The starting design is a 65-residue minibinder whose two helices lie against a largely helical surface of its target, a phasin family protein.

Target sequence: MTNKSTKTKSQTLQGDGMAAAMALFNPALATAWVEMMTESARFVSDRLQQDMETQRALLNCKTPAELLQVQTEFYQNAMEQYAAEANKLMEMMTQAAASHKRGYDDVPL

Starting binder sequence: MSIKELKKKLLKELVGAFESLEKLEKLLEEYEKDNPDNPEIVEAVRRNLEINRPDAEIAMFIVQQ

A model of the two together, with the target as the first chain:
């Protein structure tokens, strides 16, 4: 007896109650939830990194022209990134809905 | 991919972003003192800071899930 994996697994499920609850009722829904949260976390991590880089660039500006250039580039990049991410998440939701309907049609009592 | 590792990284970056905002606000105050003739730059920087807030709010929401 060298392993406490059972306790760790149980505590992991308790610590992540939303995903665990979804898995009990609909595993496909739980998988989609985790995938969308993972993508959203990746996206926001990249956004926060860019925010910090922009803040450093703002601290180094010496002229109004430099400041305007940094802000304009930031706005354009942010708008493009949020639009692309919204499209990506909508496609993930569409794929999850298609999978959910197939599972629902197979099983309904 | 590990959602736990991403949430941990995101929390660390959120704290870092918050500290950077505090530092920027202090530097902006010093800039205003040294450059009283450039209020338009200060206003532009403050507007940029407000645009960044949704990123931090979304990150906080994700970390709490």
């Amino acid at each position: 007896m060298t392993n406490k994996s059972t306790k760790t697994k149980s505590q992991t499920l308790q610590g992540d109650g939303m995903a665990a609850a979804m898995a009990l009722f609909n595993p496909a829904l739980a998988t989609a939830w985790v995938e969308m949260m993972t993508e959203s976390a990746r996206f926001v991590s990249d956004r926060l990194q860019q925010d910090m880089e922009t803040q450093r660039a703002l601290l180094n500006c010496k002229t109004p022209a430099e400041l305007l250039q940094v802000q304009t580039e930031f706005y354009q990049n942010a708008m493009e990134q949020y639009a692309a991410e919204a499209n990506k998440l909508m496609e993930m939701m569409t794929q999850a809905a298609a999978s959910h309907k197939r599972g629902y049609d197979d099983v309904p009592l | 991919m590990s959602i736990k590792e991403l949430k941990k990284k995101l929390l660390k970056e959120l704290v870092g972003a918050f500290e950077s905002l505090e530092k920027l606000e202090k530097l902006l105050e010093e800039y205003e003192k040294d450059n009283p003739d450039n209020p338009e730059i200060v206003e532009a920087v403050r507007r940029n800071l407000e645009i960044n807030r949704p990123d931090a709010e979304i990150a906080m929401f994700i970390v709490q899930q």

Along the binder's first helix, Ile3, Leu6 and Leu10 cover the target from Met37 to Ser45, while Leu24 and Leu27 reach the target's Leu59. The second helix runs back the other way, from binder Ile41 on target Leu67 to binder Ile62 on target Met37 and its neighbours. On the way, binder Asn52 and Asp55 meet a polar patch around target Asp51. All structures and binding effects described here are computed predictions, and experiments might show something different.

## Round 1: K4E

The predicted result for K4E is a neutral change. Neither lysine nor glutamate at this first-helix position holds a lasting contact with the target, which probably explains why the charge can be reversed. Binder Gln65 leaves target Trp33 at no evident cost. The starting design is kept.

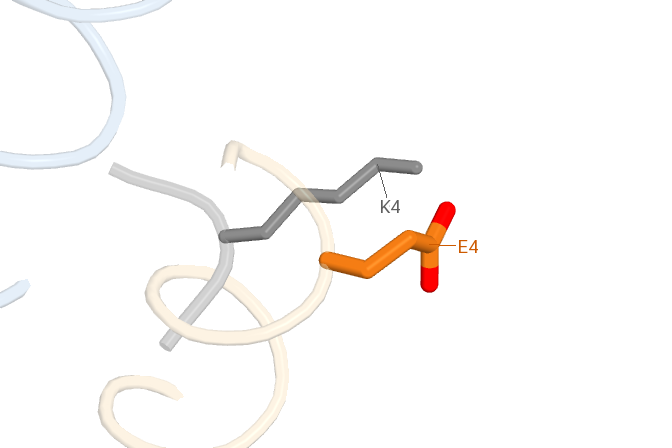
K4E, with the old binder laid onto the new pose, the old side chain gray and the new one orange; target residues, blue in the close-ups, are too distant to be drawn here. Here and below, any dashes link polar atoms that lie close in one sampled model; only those that persist from model to model count as bonds in the text.

## Round 2: A44L/N52K

Here A44L/N52K lowers predicted binding. On the second helix, Ala44 had rested on target Leu67 and Asn52 on target Asp51. The variant cannot be placed reliably on the target, so there is no evidence that the lysine pairs with that aspartate. Either larger side chain could be responsible, and neither is retained.

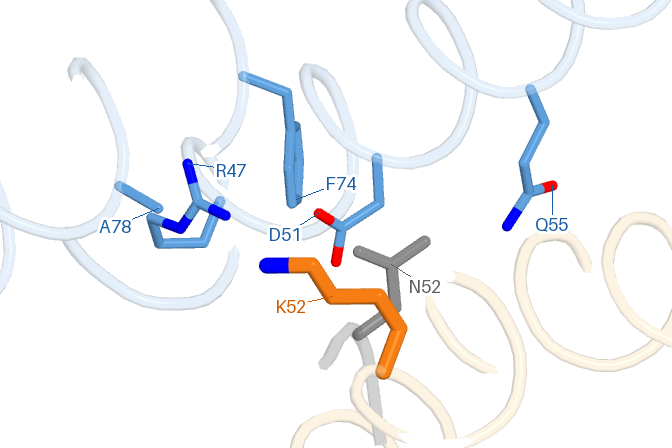
N52K, with the variant laid onto the earlier pose, beside target Arg47, Asp51, Gln55 and Phe74.

## Round 3: I41Y/Q65K

The I41Y/Q65K variant, set against the best design so far, is predicted to be a weaker binder. Binder Ile41 had touched target Leu67, and the terminal Gln65 had lain against target Trp33 and Met37. With an aromatic ring at one site and a positive charge at the other, no dependable arrangement emerges. The two effects cannot be separated, and the starting design stands.

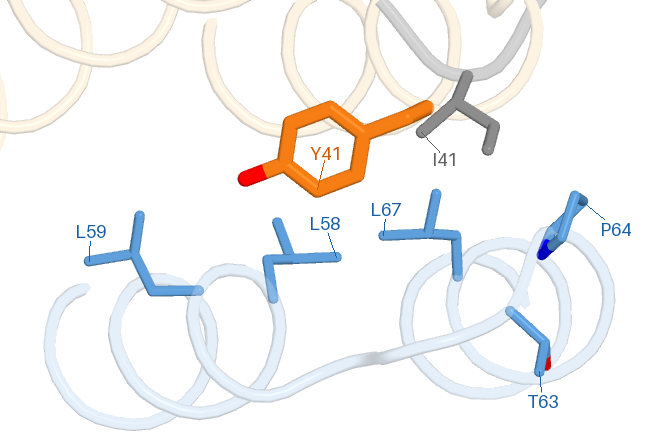
I41Y among target Leu58, Leu59, Pro64 and Leu67.

## Round 4: N52Q

With N52Q in place, predicted binding rises. Binder Asn52 simply leaned on target Asp51. Glutamine keeps that contact, hydrogen-bonds to the backbone of the same aspartate and to target Gln55, and reaches target Phe74. The extra methylene apparently brings the neutral amide within range of partners that asparagine misses. Elsewhere, binder Ser20 gains a hydrogen bond to target Gln55, while binder Gln65 leaves target Trp33. N52Q is carried forward.

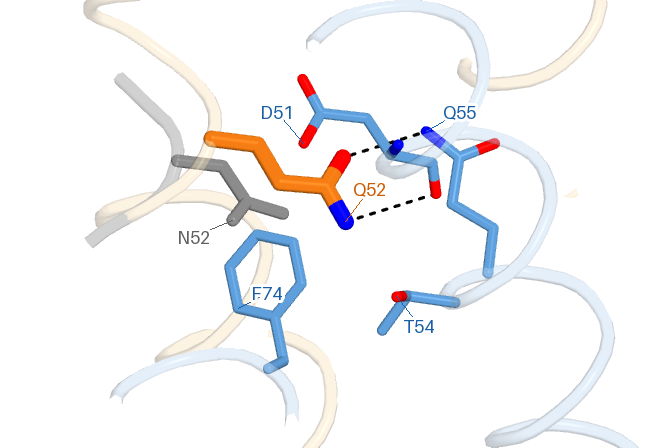
N52Q with target Asp51, Thr54, Gln55 and Phe74.

## Round 5: D55E

For D55E, the prediction is a large setback. On the second helix, Asp55 forms a salt bridge with target Arg47 and a hydrogen bond with target Tyr82, while sitting close to the like-charged target Asp51. The glutamate variant has no trustworthy pose. Since the charge is unchanged, the likely difficulty is length: the carboxylate may need exact placement between attractive and repulsive neighbours. Asp55 stays.

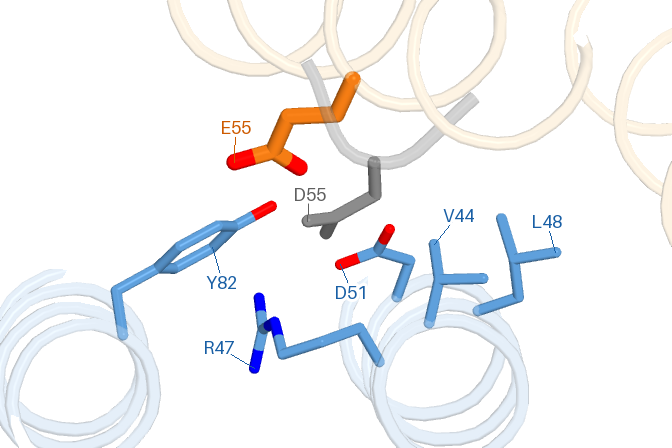
D55E, with the variant laid onto the earlier pose, near target Arg47, Asp51 and Tyr82.

## Round 6: L6E

Here L6E sharply lowers computed binding. Leu6, on the first helix, lies against target Thr38 and Ala41, whereas glutamate keeps only the threonine, and the binder shifts. Binder Leu10 trades target Val44 for Arg42, binder Leu24 loses target Leu59, and the bond from binder Ser20 to target Gln55 breaks. New contacts from binder Leu14 and Leu21 do not make up the difference. A carboxylate is costly to remove from water and plausibly suits this uncharged spot poorly. The mutation is dropped.

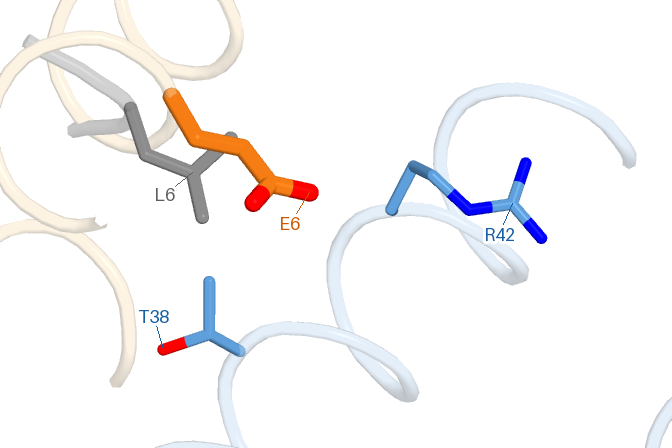
L6E, with the old binder laid onto the new pose, beside target Thr38 and Arg42.

## Round 7: L14K/A44L

Compared with the best design so far, L14K/A44L is expected to bind more weakly. Position 14, on the first helix, only grazes target Leu48 as either residue. Binder Ala44 had contacted target Leu67 and made a backbone hydrogen bond to target Gln71, but leucine meets target Leu68 instead. Binder Asp55 also loses its packing against target Tyr82, although binder Leu21 and Gln65 gain contacts. A44L has now appeared in two unfavorable pairs, which casts suspicion on it without isolating it. Neither mutation is kept.

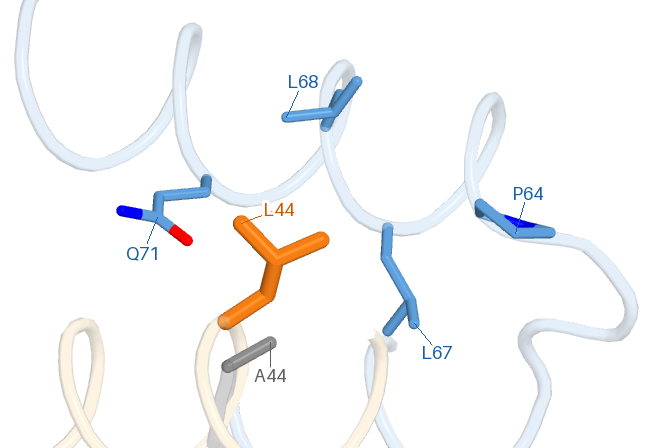
A44L with target Pro64, Leu67, Leu68 and Gln71.

## Round 8: Q65S

With Q65S in place, modelled binding rises. The binder's terminal glutamine had rested on target Met37, while the smaller serine only brushes that residue and target Gln14, Gly15 and Asp16. Farther away, binder Asn48 gains packing against target Gln71. The local contacts do not readily explain the improvement. Q65S joins N52Q in the best design so far.

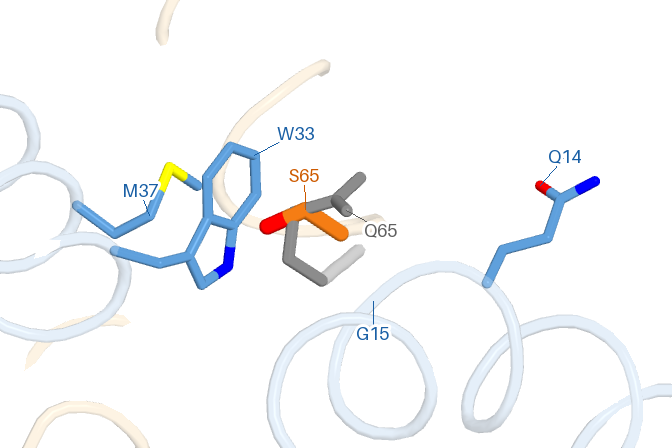
Q65S near target Gln14, Gly15, Trp33 and Met37.

## Round 9: G16E/D55E

The computed outcome for G16E/D55E is a large setback. Gly16, on the first helix, had been in marginal contact with target Met52, and binder Asp55 had engaged target Arg47 and Tyr82. The variant finds no convincing placement. D55E was very damaging alone and could account for the result, leaving the effect of G16E unknown. Both are discarded.

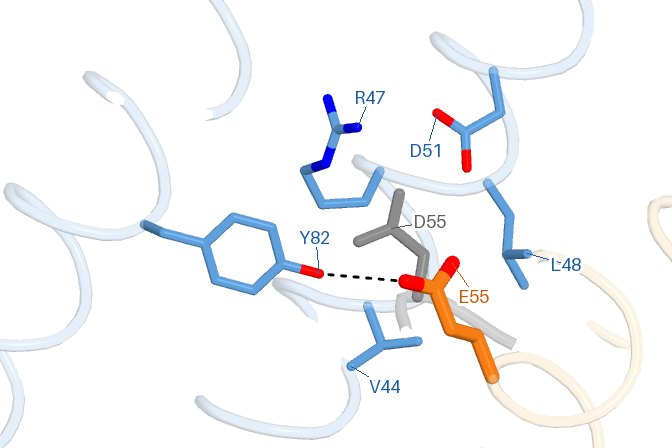
D55E among target Val44, Arg47, Leu48, Asp51 and Tyr82.

## Round 10: L10G

Here L10G greatly lowers predicted binding. Leu10 fits against target Ala41, Val44 and Ser45, and without it the binder's position becomes uncertain. Glycine removes the hydrophobic side chain and also tends to destabilize helices, so both lost packing and a looser first helix may contribute. The leucine is retained.

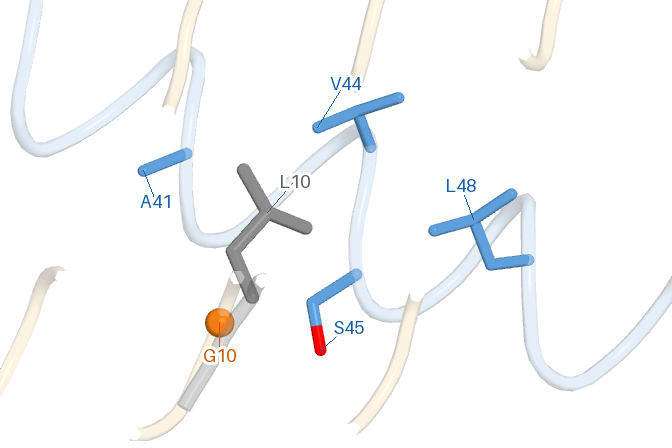
L10G, with the variant laid onto the earlier pose, facing target Ala41, Val44, Ser45 and Leu48.

## Round 11: L6A/L21V

The L6A/L21V variant, set against the best design so far, is predicted to be a stronger binder. Both mutations shrink first-helix side chains. Ala6 only skims target Thr38 and Ala41, where leucine had packed, and position 21 remains in slight contact with target Gln55. Binder Ile3 gains target Val34, while binder Ala17 loses target Met52.

The helix may settle a little differently, but neither mutation can be credited alone. The result does suggest that L6E suffered from its charge more than from the loss of leucine. Both mutations are carried forward.

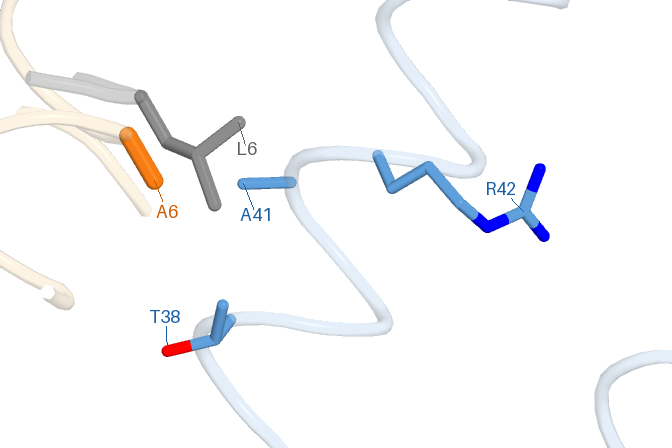
L6A beside target Thr38, Ala41 and Arg42.

## Round 12: A59G

With A59G in place, predicted binding stays level. Ala59, on the second helix, lies against target Val44, which glycine scarcely reaches. Binder Glu13 moves its hydrogen bond from target Ser45 to Gln49 and gains packing nearby, while binder Leu10 loses target Ser45 and binder Asn48 loses its bond to target Gln71. These changes may roughly cancel. The alanine remains.

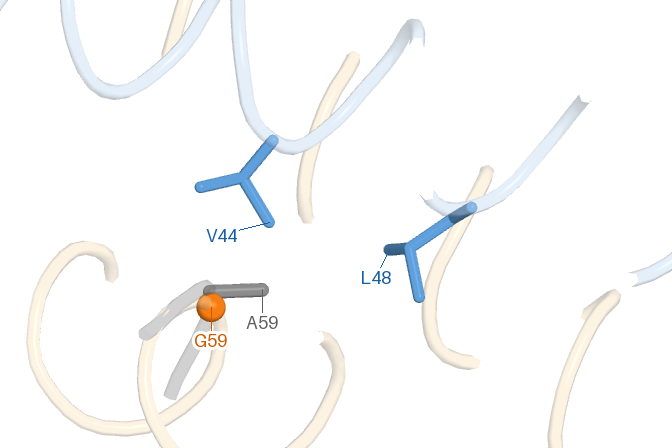
A59G opposite target Val44 and Leu48.

## Round 13: A44V

For A44V, the prediction is a neutral change. Valine preserves the contact with target Leu67, although binder positions 44 and 48 lose their hydrogen bonds to target Gln71. Binder Glu13 again switches to target Gln49, and binder Ala17 regains target Met52. Position 44 thus seems to accept a modest increase in size, and the bonds to target Gln71 appear dispensable. The mutation is not adopted.

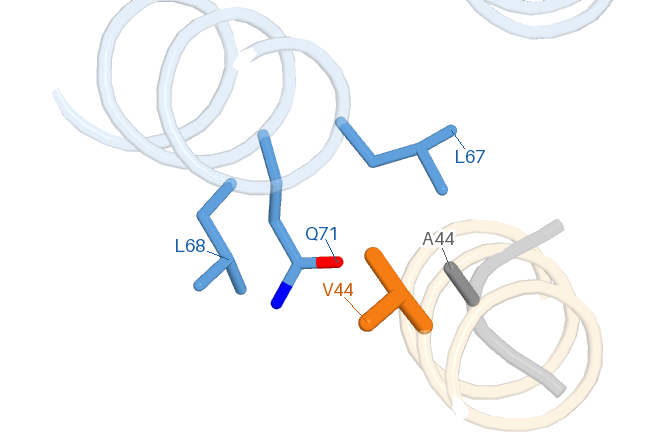
A44V with target Leu67, Leu68 and Gln71.

## Round 14: D55F

Here D55F lowers expected binding severely. Phenylalanine can reproduce neither the aspartate's salt bridge to target Arg47 nor its hydrogen bond to target Tyr82, and no reliable complex is obtained. Any relief of repulsion from target Asp51 is apparently outweighed by those losses or by the ring's bulk. Binder Asp55 is kept.

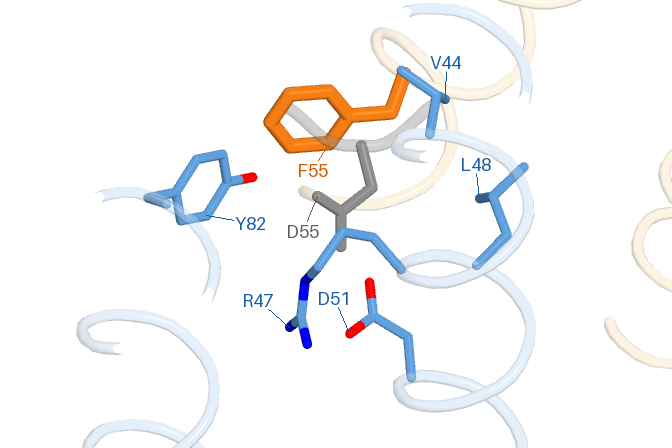
D55F among target Val44, Arg47, Leu48, Asp51 and Tyr82.

## Round 15: S2N

The S2N variant is modelled as a binder equivalent to the best design so far. Position 2 lies in the loop preceding the first helix, where serine and asparagine alike make only glancing contact with target Thr38. A polar exchange at this edge probably has little to disturb. The serine stays.

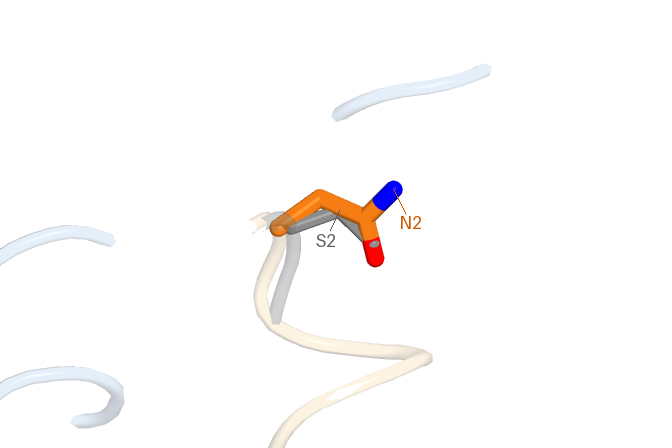
S2N, with no target residue near enough to be drawn.

## Round 16: Q52R

With Q52R in place, predicted binding falls steeply. Arginine still touches target Asp51 and hydrogen-bonds to target Gln55, but it gives up glutamine's bond to the aspartate backbone and its packing against target Phe74, and no salt bridge appears. Binder Glu13 and Ser20 lose their hydrogen bonds to target Ser45 and Gln55, respectively, and binder Ala59 leaves target Val44. The long, charged side chain seems to fit poorly enough to disturb both helices, despite the acidic neighbour. Gln52 is retained.

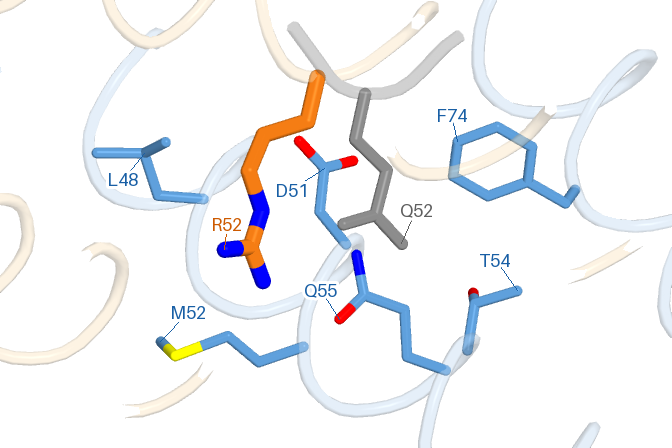
Q52R with target Asp51, Met52, Gln55 and Phe74.

## The resulting design and the target's preferences

The best design overall is L6A/L21V/N52Q/Q65S, reached in round 11. It is predicted to bind far better than the starting design, and its interface is modelled with confidence.

Final binder sequence: MSIKEAKKKLLKELVGAFESVEKLEKLLEEYEKDNPDNPEIVEAVRRNLEIQRPDAEIAMFIVQS

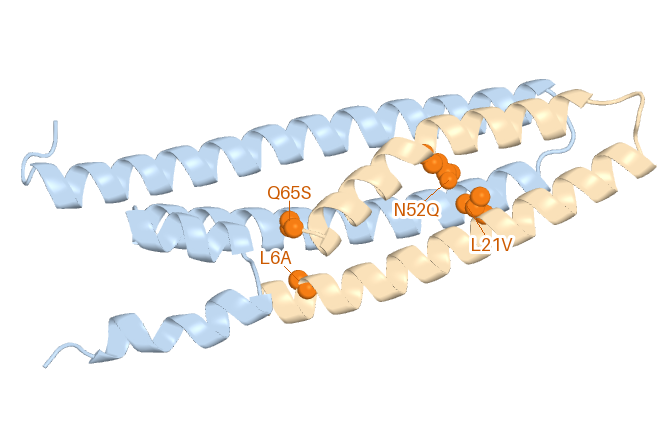
The whole final complex, with the target pale blue, the binder pale orange and the side chains that differ from the start as orange spheres.

The predictions favor closely fitted polar residues at the centre of the interface. Binder position 55 does best as aspartate, engaging target Arg47 and Tyr82, and position 52 as glutamine, reaching target Asp51, Gln55 and Phe74. Length matters in both places: an added methylene helps at 52 and is very costly at 55.

Around this centre, they favor hydrophobic coverage, most clearly a leucine at binder position 10 against target Ala41 and Val44. Binder Ile3, Leu24, Ile41, Val45, Ile51, Ile58 and Ile62 extend that coverage, though none was tested alone. Small side chains suffice at binder positions 6, 44 and 59, serine is preferred to glutamine at 65, and the peripheral positions 2 and 4 tolerate the polar exchanges tried. The changes to avoid in the binder, on these predictions, are glutamate at 6, glycine at 10, arginine at 52, a longer or aromatic residue at 55 and, less certainly, leucine at 44.